Client: My target is tubulin-specific chaperone A from Agaricomycetes: MSDIATIRRQLKIKTGVVKRLTKEVKVYEAEVEVLQKRLDKFIEESAEEWDIKNGRKVLEEGMKMIPDTQNRLSNYAKELVDIVGHAKQEPAFNGDADLAAAEDALKNAGFTS

The starting binder is an antibody Fv: VH: EVQLQQSGVELVRAGSSVKMSCKASGYFITLYAMNWVKQRPGQGLEWIGYNDPDEGKIAYNEKFKGKTTLTVDKSSSTAYMQLRSLTSEDSAVYFCARDPTPRGPPYFAYWGQGTTLTVSS VL: DIQMTQIPSSLSASLGDRVSISCRASQDIGVDLNWYQQKPDGTIKLLIYFAIILQSGVPSRFSGSGSGTDYSLTISNLEQEDIATYFCQQDDSEPLTFGGGTKLEIK

Computed backbone of the complex, before any changes:
Amino acid sequence: MSDIATIRRQLKIKTGVVKRLTKEVKVYEAEVEVLQKRLDKFIEESAEEWDIKNGRKVLEEGMKMIPDTQNRLSNYAKELVDIVGHAKQEPAFNGDADLAAAEDALKNAGFTS
Amino acid sequence: EVQLQQSGVELVRAGSSVKMSCKASGYFITLYAMNWVKQRPGQGLEWIGYNDPDEGKIAYNEKFKGKTTLTVDKSSSTAYMQLRSLTSEDSAVYFCARDPTPRGPPYFAYWGQGTTLTVSS
Amino acid sequence: DIQMTQIPSSLSASLGDRVSISCRASQDIGVDLNWYQQKPDGTIKLLIYFAIILQSGVPSRFSGSGSGTDYSLTISNLEQEDIATYFCQQDDSEPLTFGGGTKLEIK
């Protein structure tokens, strides 16, 4: 029924996208932590009003990126789950590296199978 | 609305320097790295480098090290690129472009309109 | 440096056509591939990032595909405003590099 080449192509593409978005979420989470500490220090040291205002805006924009990126990740992860399901129905994918990479990407993104 | 407004056309003599600007509006310039891209007539695009004003981090394509200096003036929300020791090879359109993400690998969601530089002998 | 090869360098098509533009990377870049449109007036905008993700505000007749080393941009139902030069760009590693461009004309 399913075209093996089509399934393999979709596995590679969607695995790559899930991995990239997972990396971006982690980058934003780490950055927000740094920006929060910086803003706290500006306030503690009575930095200039412009520096505090700028620091708050930078933090706010960083914080918005987390849910935006997580939502996009969730959408592509759900697509990848479906493709993994199709691949598992094909004997050609027994022990397959692309299938294993897809399952690993989903696990790292917080989606279990 | 994010906008990147670049300085106008530059006609300069070979051997001199030029400094072109990219004024950012609609966001705080410290949020994102500012990238610069060169386009010579009949050629593709070349990435020059970026300035991340929040960290003060600057990266250059090795091809442009020594040729370019990237700076940002936070108070005027303006990024600058200076080119020195100009030759005819530097005649091009130069774009500023902004990352969509503060620290991710850059893809350029926003572009300036370009500054045309013509270097005369 | 990662070299990006675009094929064709130019193409001519009719309104309503479906066209595809190829981009090949000299090494595996996963999905770290973006597409840009440069209009005749020189303005540039992002169309697609991460190989397949459509930028907000870009018409759905644009689509991307590929991973690894081979990528394509497809424009379905070609419209007059699609007259432009199209560039791929990798963001896997520095220096960032672009394809040579594909100039699209409407006959």
């Amino acid at each position: 029924m399913s075209d093996i080449a089509t399934i393999r192509r979709q596995l590679k593409i969607k695995t790559g996208v899930v991995k990239r978005l997972t990396k971006e979420v982690k980058v934003y989470e780490a950055e927000v932590e740094v920006l929060q500490k910086r803003l706290d220090k500006f306030i503690e040291e009575s930095a200039e009003e412009w520096d505090i205002k700028n620091g708050r805006k930078v933090l706010e924009e960083g914080m918005k990126m987390i849910p935006d990126t997580q939502n996009r990740l969730s959408n592509y992860a759900k697509e990848l789950v479906d493709i993994v399901g199709h691949a598992k129905q094909e004997p050609a994918f027994n022990g397959d590296a692309d299938l294993a990479a897809a399952e690993d990407a989903l696990k790292n993104a917080g989606f279990t199978s | 609305e994010v906008q990147l407004q670049q300085s106008g056309v530059e006609l300069v003599r070979a051997g001199s320097s030029v400094k072109m600007s990219c004024k950012a509006s609609g966001y705080f310039i410290t949020l994102y790295a500012m990238n610069w891209v060169k386009q010579r007539p009949g050629q593709g695009l070349e990435w020059i480098g970026y300035n991340d004003p929040d960290e003060g981090k600057i990266a250059y394509n090795e091809k442009f090290k020594g040729k370019t200096t990237l700076t940002v003036d936070k108070s005027s929300s303006t990024a600058y690129m200076q080119l020195r020791s100009l030759t005819s090879e530097d005649s091009a359109v130069y774009f500023c472009a902004r990352d969509p993400t503060p620290r991710g690998p850059p893809y350029f969601a926003y572009w300036g309109q370009g500054t045309t530089l013509t270097v005369s002998s | 440096d990662i070299q990006m090869t675009q094929i064709p360098s130019s193409l001519s098509a009719s309104l309503g056509d479906r066209v595809s533009i190829s981009c090949r990377a000299s090494q595996d870049i996963g999905v770290d591939l973006n597409w840009y449109q440069q209009k005749p007036d020189g303005t540039i905008k992002l169309l697609i990032y991460f190989a397949i993700i459509l930028q907000s505000g870009v018409p759905s007749r644009f689509s991307g595909s590929g991973s690894g080393t081979d990528y394509s941009l497809t424009i379905s139902n070609l419209e007059q405003e699609d007259i432009a030069t199209y560039f791929c760009q990798q963001d896997d590693s520095e220096p960032l590099t672009f394809g040579g461009g594909t100039k699209l004309e409407i006959k």

How does it sit?

Consultant: Every structure and outcome here is computed, not measured. Numbering runs sequentially along each chain, and binder residues are marked heavy or light.

The Fv lies across target helices. Heavy Phe28, Thr30 and Leu31 in CDR-H1 cover target Asn54, Lys57, Val58 and Glu61. Heavy Asp54 in CDR-H2 pairs with target Arg38, and heavy Arg103 in CDR-H3 with target Glu31. Light Asp32 in CDR-L1 and Asp91 in CDR-L3 form salt bridges with target Arg20, while light Phe50, Ile52 and Ile53 in CDR-L2 cover a patch including target Ile13, Val17, Leu21 and Tyr76.

Client: What happens to affinity with light Phe50 to Met and light Ile52 to Gly?

Consultant: Predicted affinity rises, making this design the reference for the next substitutions. Light Met50 rests on target Val17 and Arg20, giving up Leu21 and Glu24, and glycine loses nearly all the isoleucine's packing. The pose shifts, adding hydrogen bonds from heavy Asp54 to target Asn54 and from the heavy Pro102 backbone to target Tyr28. That resettling may explain the gain.

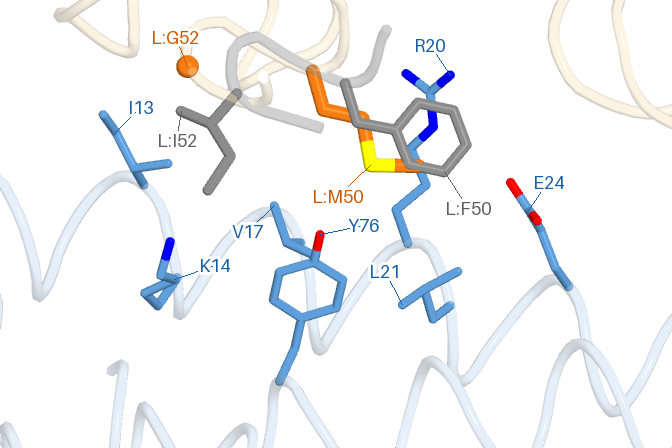
Light Phe50 to Met and Ile52 to Gly, with old side chains gray, new ones orange and target residues, including Ile13, Val17 and Arg20, blue. The close-ups each come from a single predicted structure, whose polar contacts are dashed; the text goes by what most predictions agree on, which may be fewer bonds.

Client: Is heavy Thr101 to Ser with light Asp32 to Glu an improvement?

Consultant: No, it's predicted to be a large step backward. In the reference, heavy Thr101 touches target Met65 and light Asp32 pairs with target Arg20. Both substitutions are conservative, yet no reliable pose emerges, so contacts cannot explain the drop.

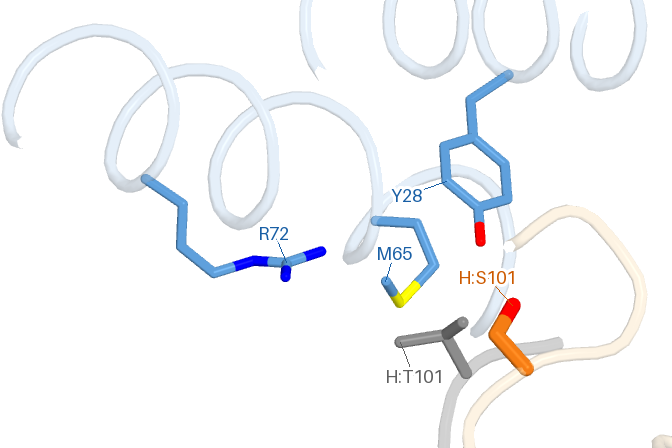
Heavy Thr101 to Ser, laid onto the reference pose near target Tyr28, Met65 and Arg72.

Client: Characterise the outcome of heavy Leu31 to Met with heavy Asp54 to Glu.

Consultant: Severely impaired binding is predicted. The leucine lies against target Val58 and Glu61, and the aspartate engages target Arg38, Asn54 and Val58. Longer side chains might fit poorly, but this design cannot be placed with confidence.

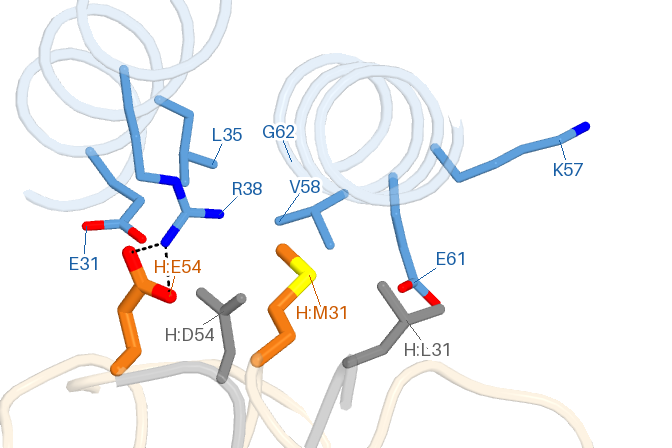
Heavy Leu31 to Met and Asp54 to Glu, with target Arg38, Val58 and Glu61.

Client: Does heavy Thr30 to Val with heavy Asp54 to Asn reduce binding?

Consultant: Yes, it reduces predicted binding. Valine lacks the hydroxyl for hydrogen bonding to target Asn54 and loses contact with target Trp50. Neutral asparagine replaces the salt bridge to target Arg38 with hydrogen bonds to it and target Glu31. Either loss could matter.

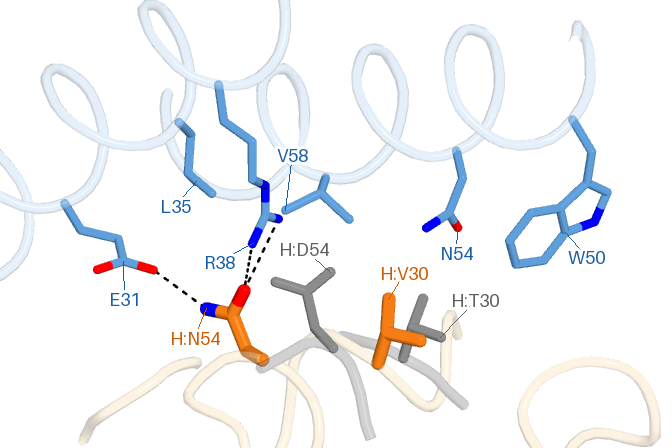
Heavy Thr30 to Val and Asp54 to Asn, with target Glu31, Arg38, Trp50 and Asn54.

Client: How does affinity respond to heavy Phe28 to Leu and heavy Pro102 to Ile?

Consultant: Computed affinity falls sharply. The binder shifts, and heavy position 28 moves from target Lys57 to Arg38. Heavy Ile102 only grazes target Glu31, losing the proline's contacts with target Tyr28 and Met65. Packing on target Trp50 also goes, suggesting widespread disruption.

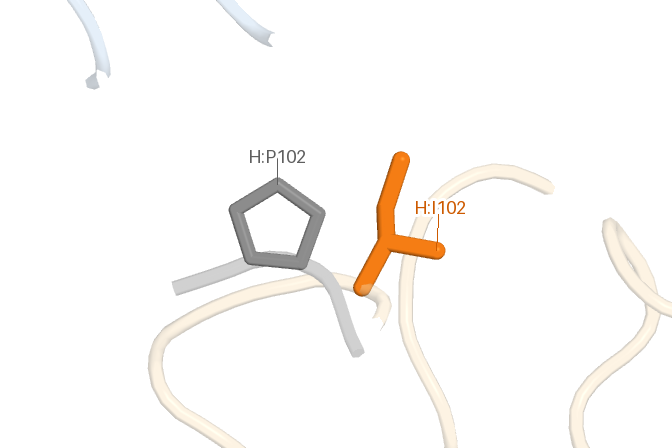
Heavy Pro102 to Ile, with the old binder laid onto the new pose.

Client: Does light Asp32 to Phe with light Gly52 to Tyr improve on the reference?

Consultant: No, it's a major step backward in the predictions. Phenylalanine cannot keep the salt bridge to target Arg20, and tyrosine adds bulk where glycine just brushes target Ile13. Without a trustworthy pose, either cause is conjecture.

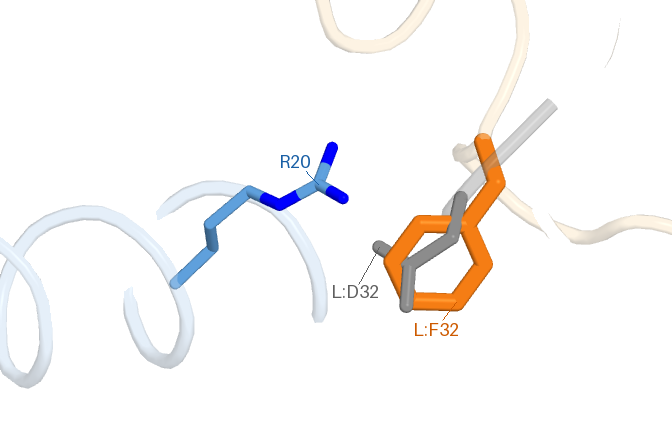
Light Asp32 to Phe beside target Arg20.

Client: How would you characterise heavy Pro102 to Met with light Gly52 to Ile?

Consultant: Improved binding is predicted, and this becomes the reference. Heavy Met102 keeps the backbone hydrogen bond to target Tyr28 and trades target Met65 for Val58, Glu61 and Gly62. The restored light Ile52 again covers target Ile13, Lys14, Val17 and Tyr76. Both plausibly bury more nonpolar surface, though their shares cannot be separated.

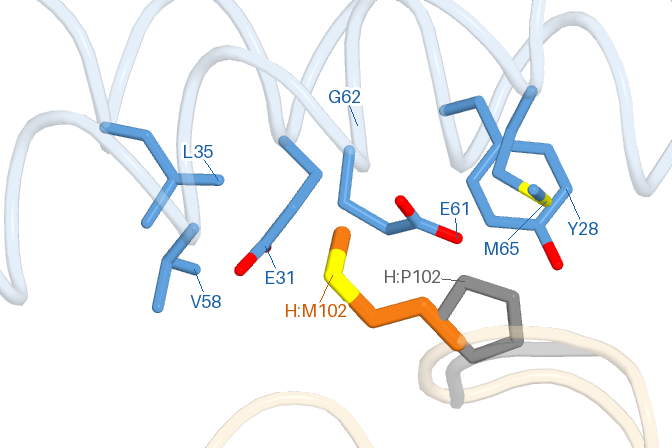
Heavy Pro102 to Met among target Tyr28, Val58, Glu61, Gly62 and Met65.

Client: Do heavy Arg103 to Tyr and light Ile52 to Tyr weaken binding?

Consultant: Yes, modelled binding is far weaker. Heavy Tyr103 meets target Val27 and Ala30, forfeiting the salt bridge to target Glu31. Light Tyr52 retains only target Ile13 from the isoleucine's patch. The pose also shifts, taking heavy Phe28 off target Trp50, Asn54 and Lys57.

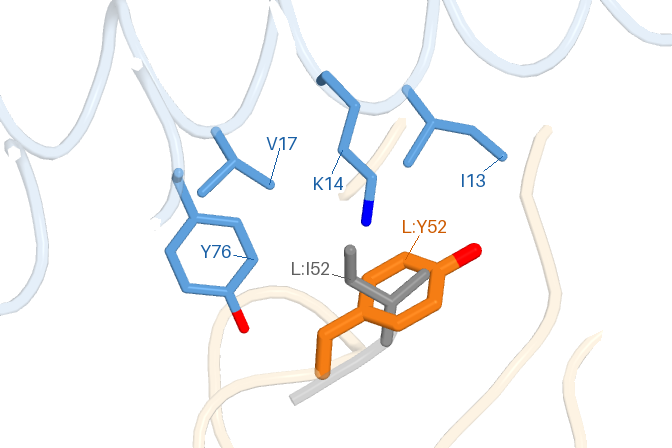
Light Ile52 to Tyr, with target Ile13, Lys14, Val17 and Tyr76.

Client: What happens to affinity with heavy Phe28 to Val and heavy Leu31 to Phe?

Consultant: It is expected to fall. The small valine leaves target Trp50 and merely skims Asn54 and Lys57. Heavy Phe31 keeps target Val58 but loses Lys57 and Glu61. Heavy Thr30 also loses its hydrogen bond, so CDR-H1 seems to sit less snugly.

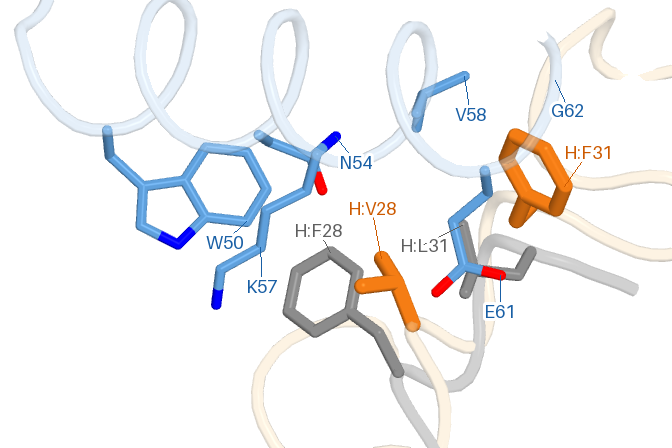
Heavy Phe28 to Val and Leu31 to Phe, with target Trp50, Asn54, Lys57 and Val58.

Client: Is heavy Thr30 to Pro with light Asp32 to Ser an improvement?

Consultant: No, it's a predicted step backward. Proline gives up target Trp50 and the hydrogen bond to target Asn54. Serine still hydrogen bonds to target Arg20, but without a charge it is probably a poorer partner.

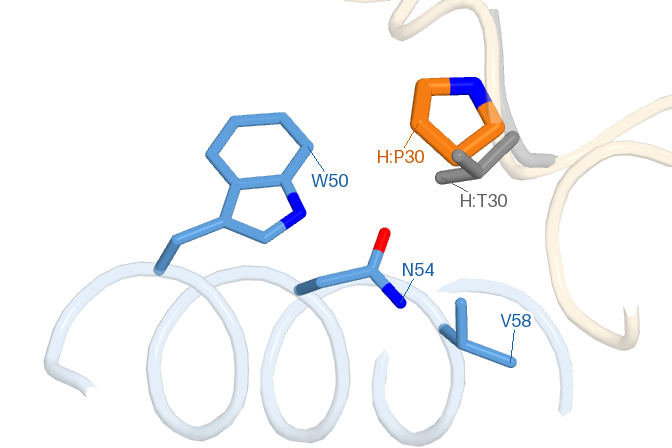
Heavy Thr30 to Pro near target Trp50, Asn54 and Val58.

Client: Characterise the outcome of heavy Leu31 to Val with heavy Glu55 to Lys.

Consultant: Computed binding improves, and both substitutions join the reference. Heavy Val31 holds target Val58 and Glu61 while releasing Lys57. Heavy Glu55 has no consistent partner, whereas lysine forms a salt bridge with target Glu31. The charge reversal is a plausible cause, though the valine may contribute.

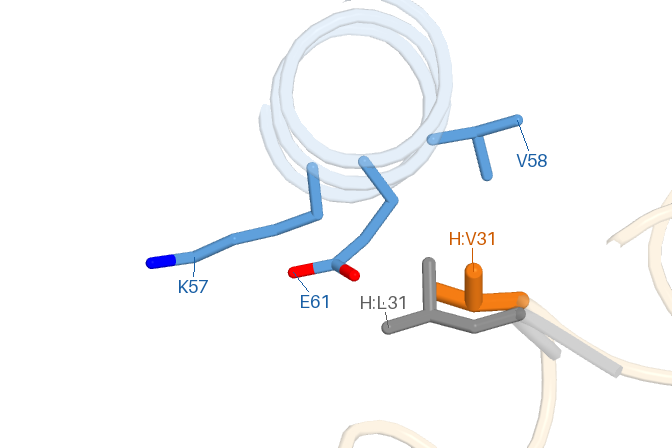
Heavy Leu31 to Val, with target Lys57, Val58 and Glu61.

Client: Does heavy Asp54 to Tyr with heavy Pro105 to Trp reduce binding?

Consultant: Yes, a reduction is predicted. Tryptophan spreads over target Arg20, Lys23 and Glu24, where proline hardly reaches, and tyrosine lies against target Leu35 and Val58. This packing apparently fails to repay the aspartate's lost bonds to target Arg38 and Asn54.

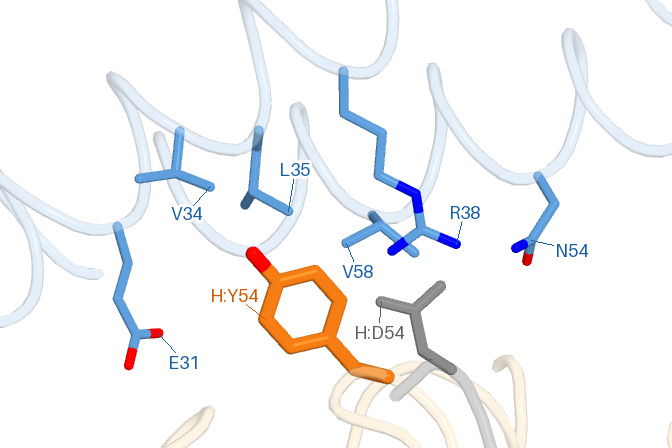
Heavy Asp54 to Tyr among target Leu35, Arg38, Asn54 and Val58.

Client: What do light Tyr49 to Trp and light Ile52 to Trp do to affinity?

Consultant: Modelled affinity falls steeply. Light Trp49, in the framework, still touches target Arg72 but loses the tyrosine's hydrogen bond to it. Light Trp52 keeps most of the isoleucine's neighbours but loses target Val17. These modest changes do not fully explain so large a drop.

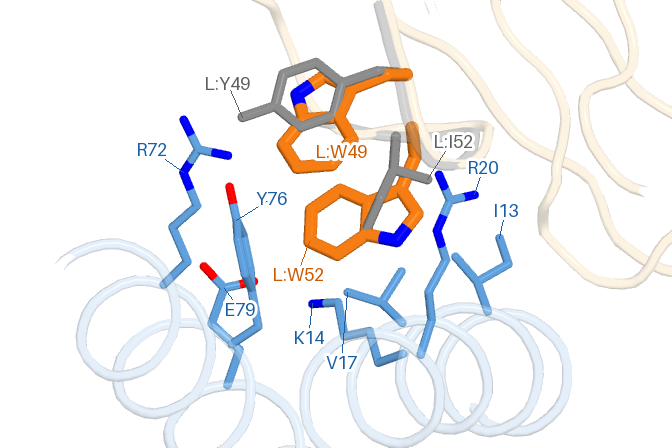
Light Tyr49 to Trp and Ile52 to Trp, with target Ile13, Val17, Arg72 and Tyr76.

Client: Is heavy Val31 to Arg with light Met50 to Phe better than the reference?

Consultant: No, it's predicted to be far worse. Heavy Arg31 leaves target Val58 and Glu61, pairing with target Glu31 but approaching the like charge of target Arg38. The pose shifts, and heavy Thr30 loses its hydrogen bond. Light Phe50 simply recovers its starting contacts, which casts suspicion on the arginine without isolating it.

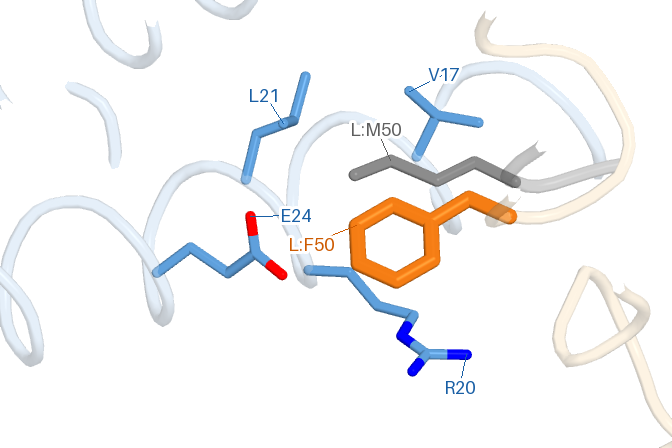
Light Met50 to Phe beside target Val17, Arg20, Leu21 and Glu24.

Client: Characterise heavy Met102 to Phe with light Met50 to Glu.

Consultant: Greatly impaired binding is expected. Heavy Phe102 keeps the methionine's contacts and adds target Leu35. Light Glu50 pairs with target Arg20, but leaves target Leu21 and sits near negatively charged target Glu24. Heavy Lys55 also loses its salt bridge. That loss and the repulsion may outweigh the gains.

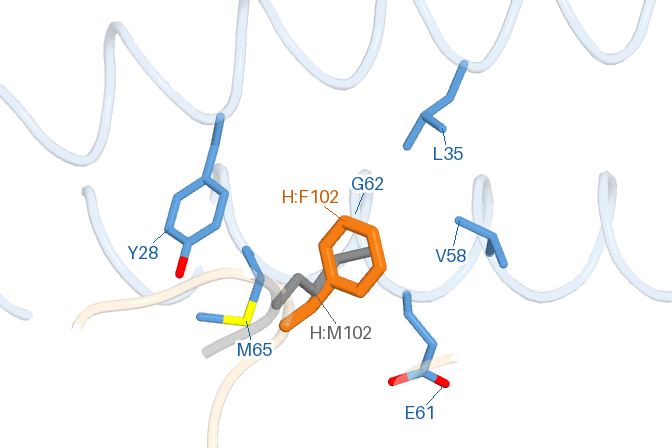
Heavy Met102 to Phe among target Tyr28, Leu35, Val58 and Glu61.

Client: Does light Asp32 to Met with light Ile53 to Phe reduce binding?

Consultant: Yes, predicted binding drops. Light Phe53 keeps target Tyr76 and adds Val17. Methionine touches target Arg20 but cannot form a salt bridge, and light Asp91 loses its own, probably leaving that charge poorly satisfied.

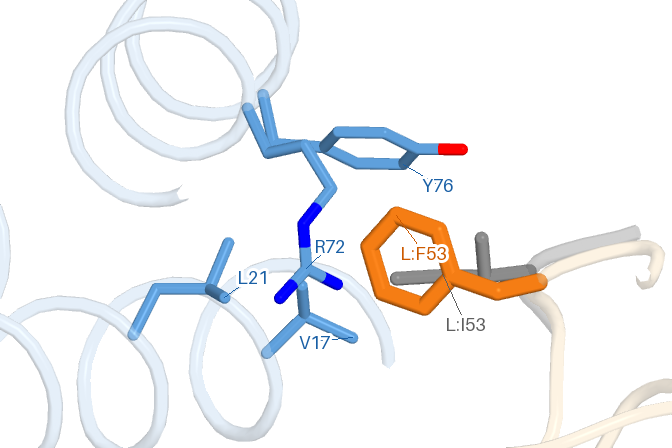
Light Ile53 to Phe, with target Val17, Leu21, Arg72 and Tyr76.

Client: Which design comes out best overall?

Consultant: The one carrying heavy Leu31 to Val, Glu55 to Lys and Pro102 to Met, plus light Phe50 to Met. Its interface is confidently modelled, and its predicted binding is far better than the start's: VH: EVQLQQSGVELVRAGSSVKMSCKASGYFITVYAMNWVKQRPGQGLEWIGYNDPDKGKIAYNEKFKGKTTLTVDKSSSTAYMQLRSLTSEDSAVYFCARDPTMRGPPYFAYWGQGTTLTVSS VL: DIQMTQIPSSLSASLGDRVSISCRASQDIGVDLNWYQQKPDGTIKLLIYMAIILQSGVPSRFSGSGSGTDYSLTISNLEQEDIATYFCQQDDSEPLTFGGGTKLEIK

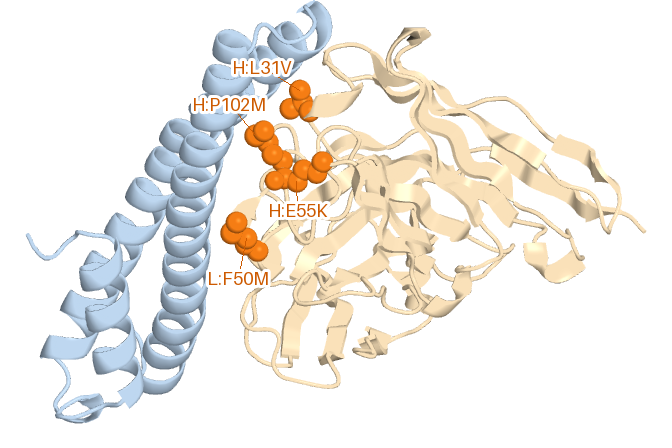
The whole final complex, with the target pale blue, the binder pale orange and side chains that differ from the start as orange spheres.

Client: What does this target want from a binder?

Consultant: The substitutions come in pairs, so preferences at single positions are inferences. The predictions favor matched charges: aspartates at light 32 and 91 for target Arg20, aspartate at heavy 54 for target Arg38, and heavy Lys55 and Arg103 for target Glu31. They also favor hydrogen bonds from heavy Thr30 to target Asn54 and from light Tyr49 to target Arg72.

For packing, they favor heavy Phe28 against target Lys53 and Lys57, and moderately sized nonpolar side chains elsewhere: heavy Val31 and Met102 around target Val58, light Met50 by target Leu21, and light Ile52 among target Ile13, Val17 and Tyr76.

They discourage removing those salt bridges, bringing like charges near target Glu24 or Arg38, shrinking heavy Phe28, and placing large aromatics at light 52.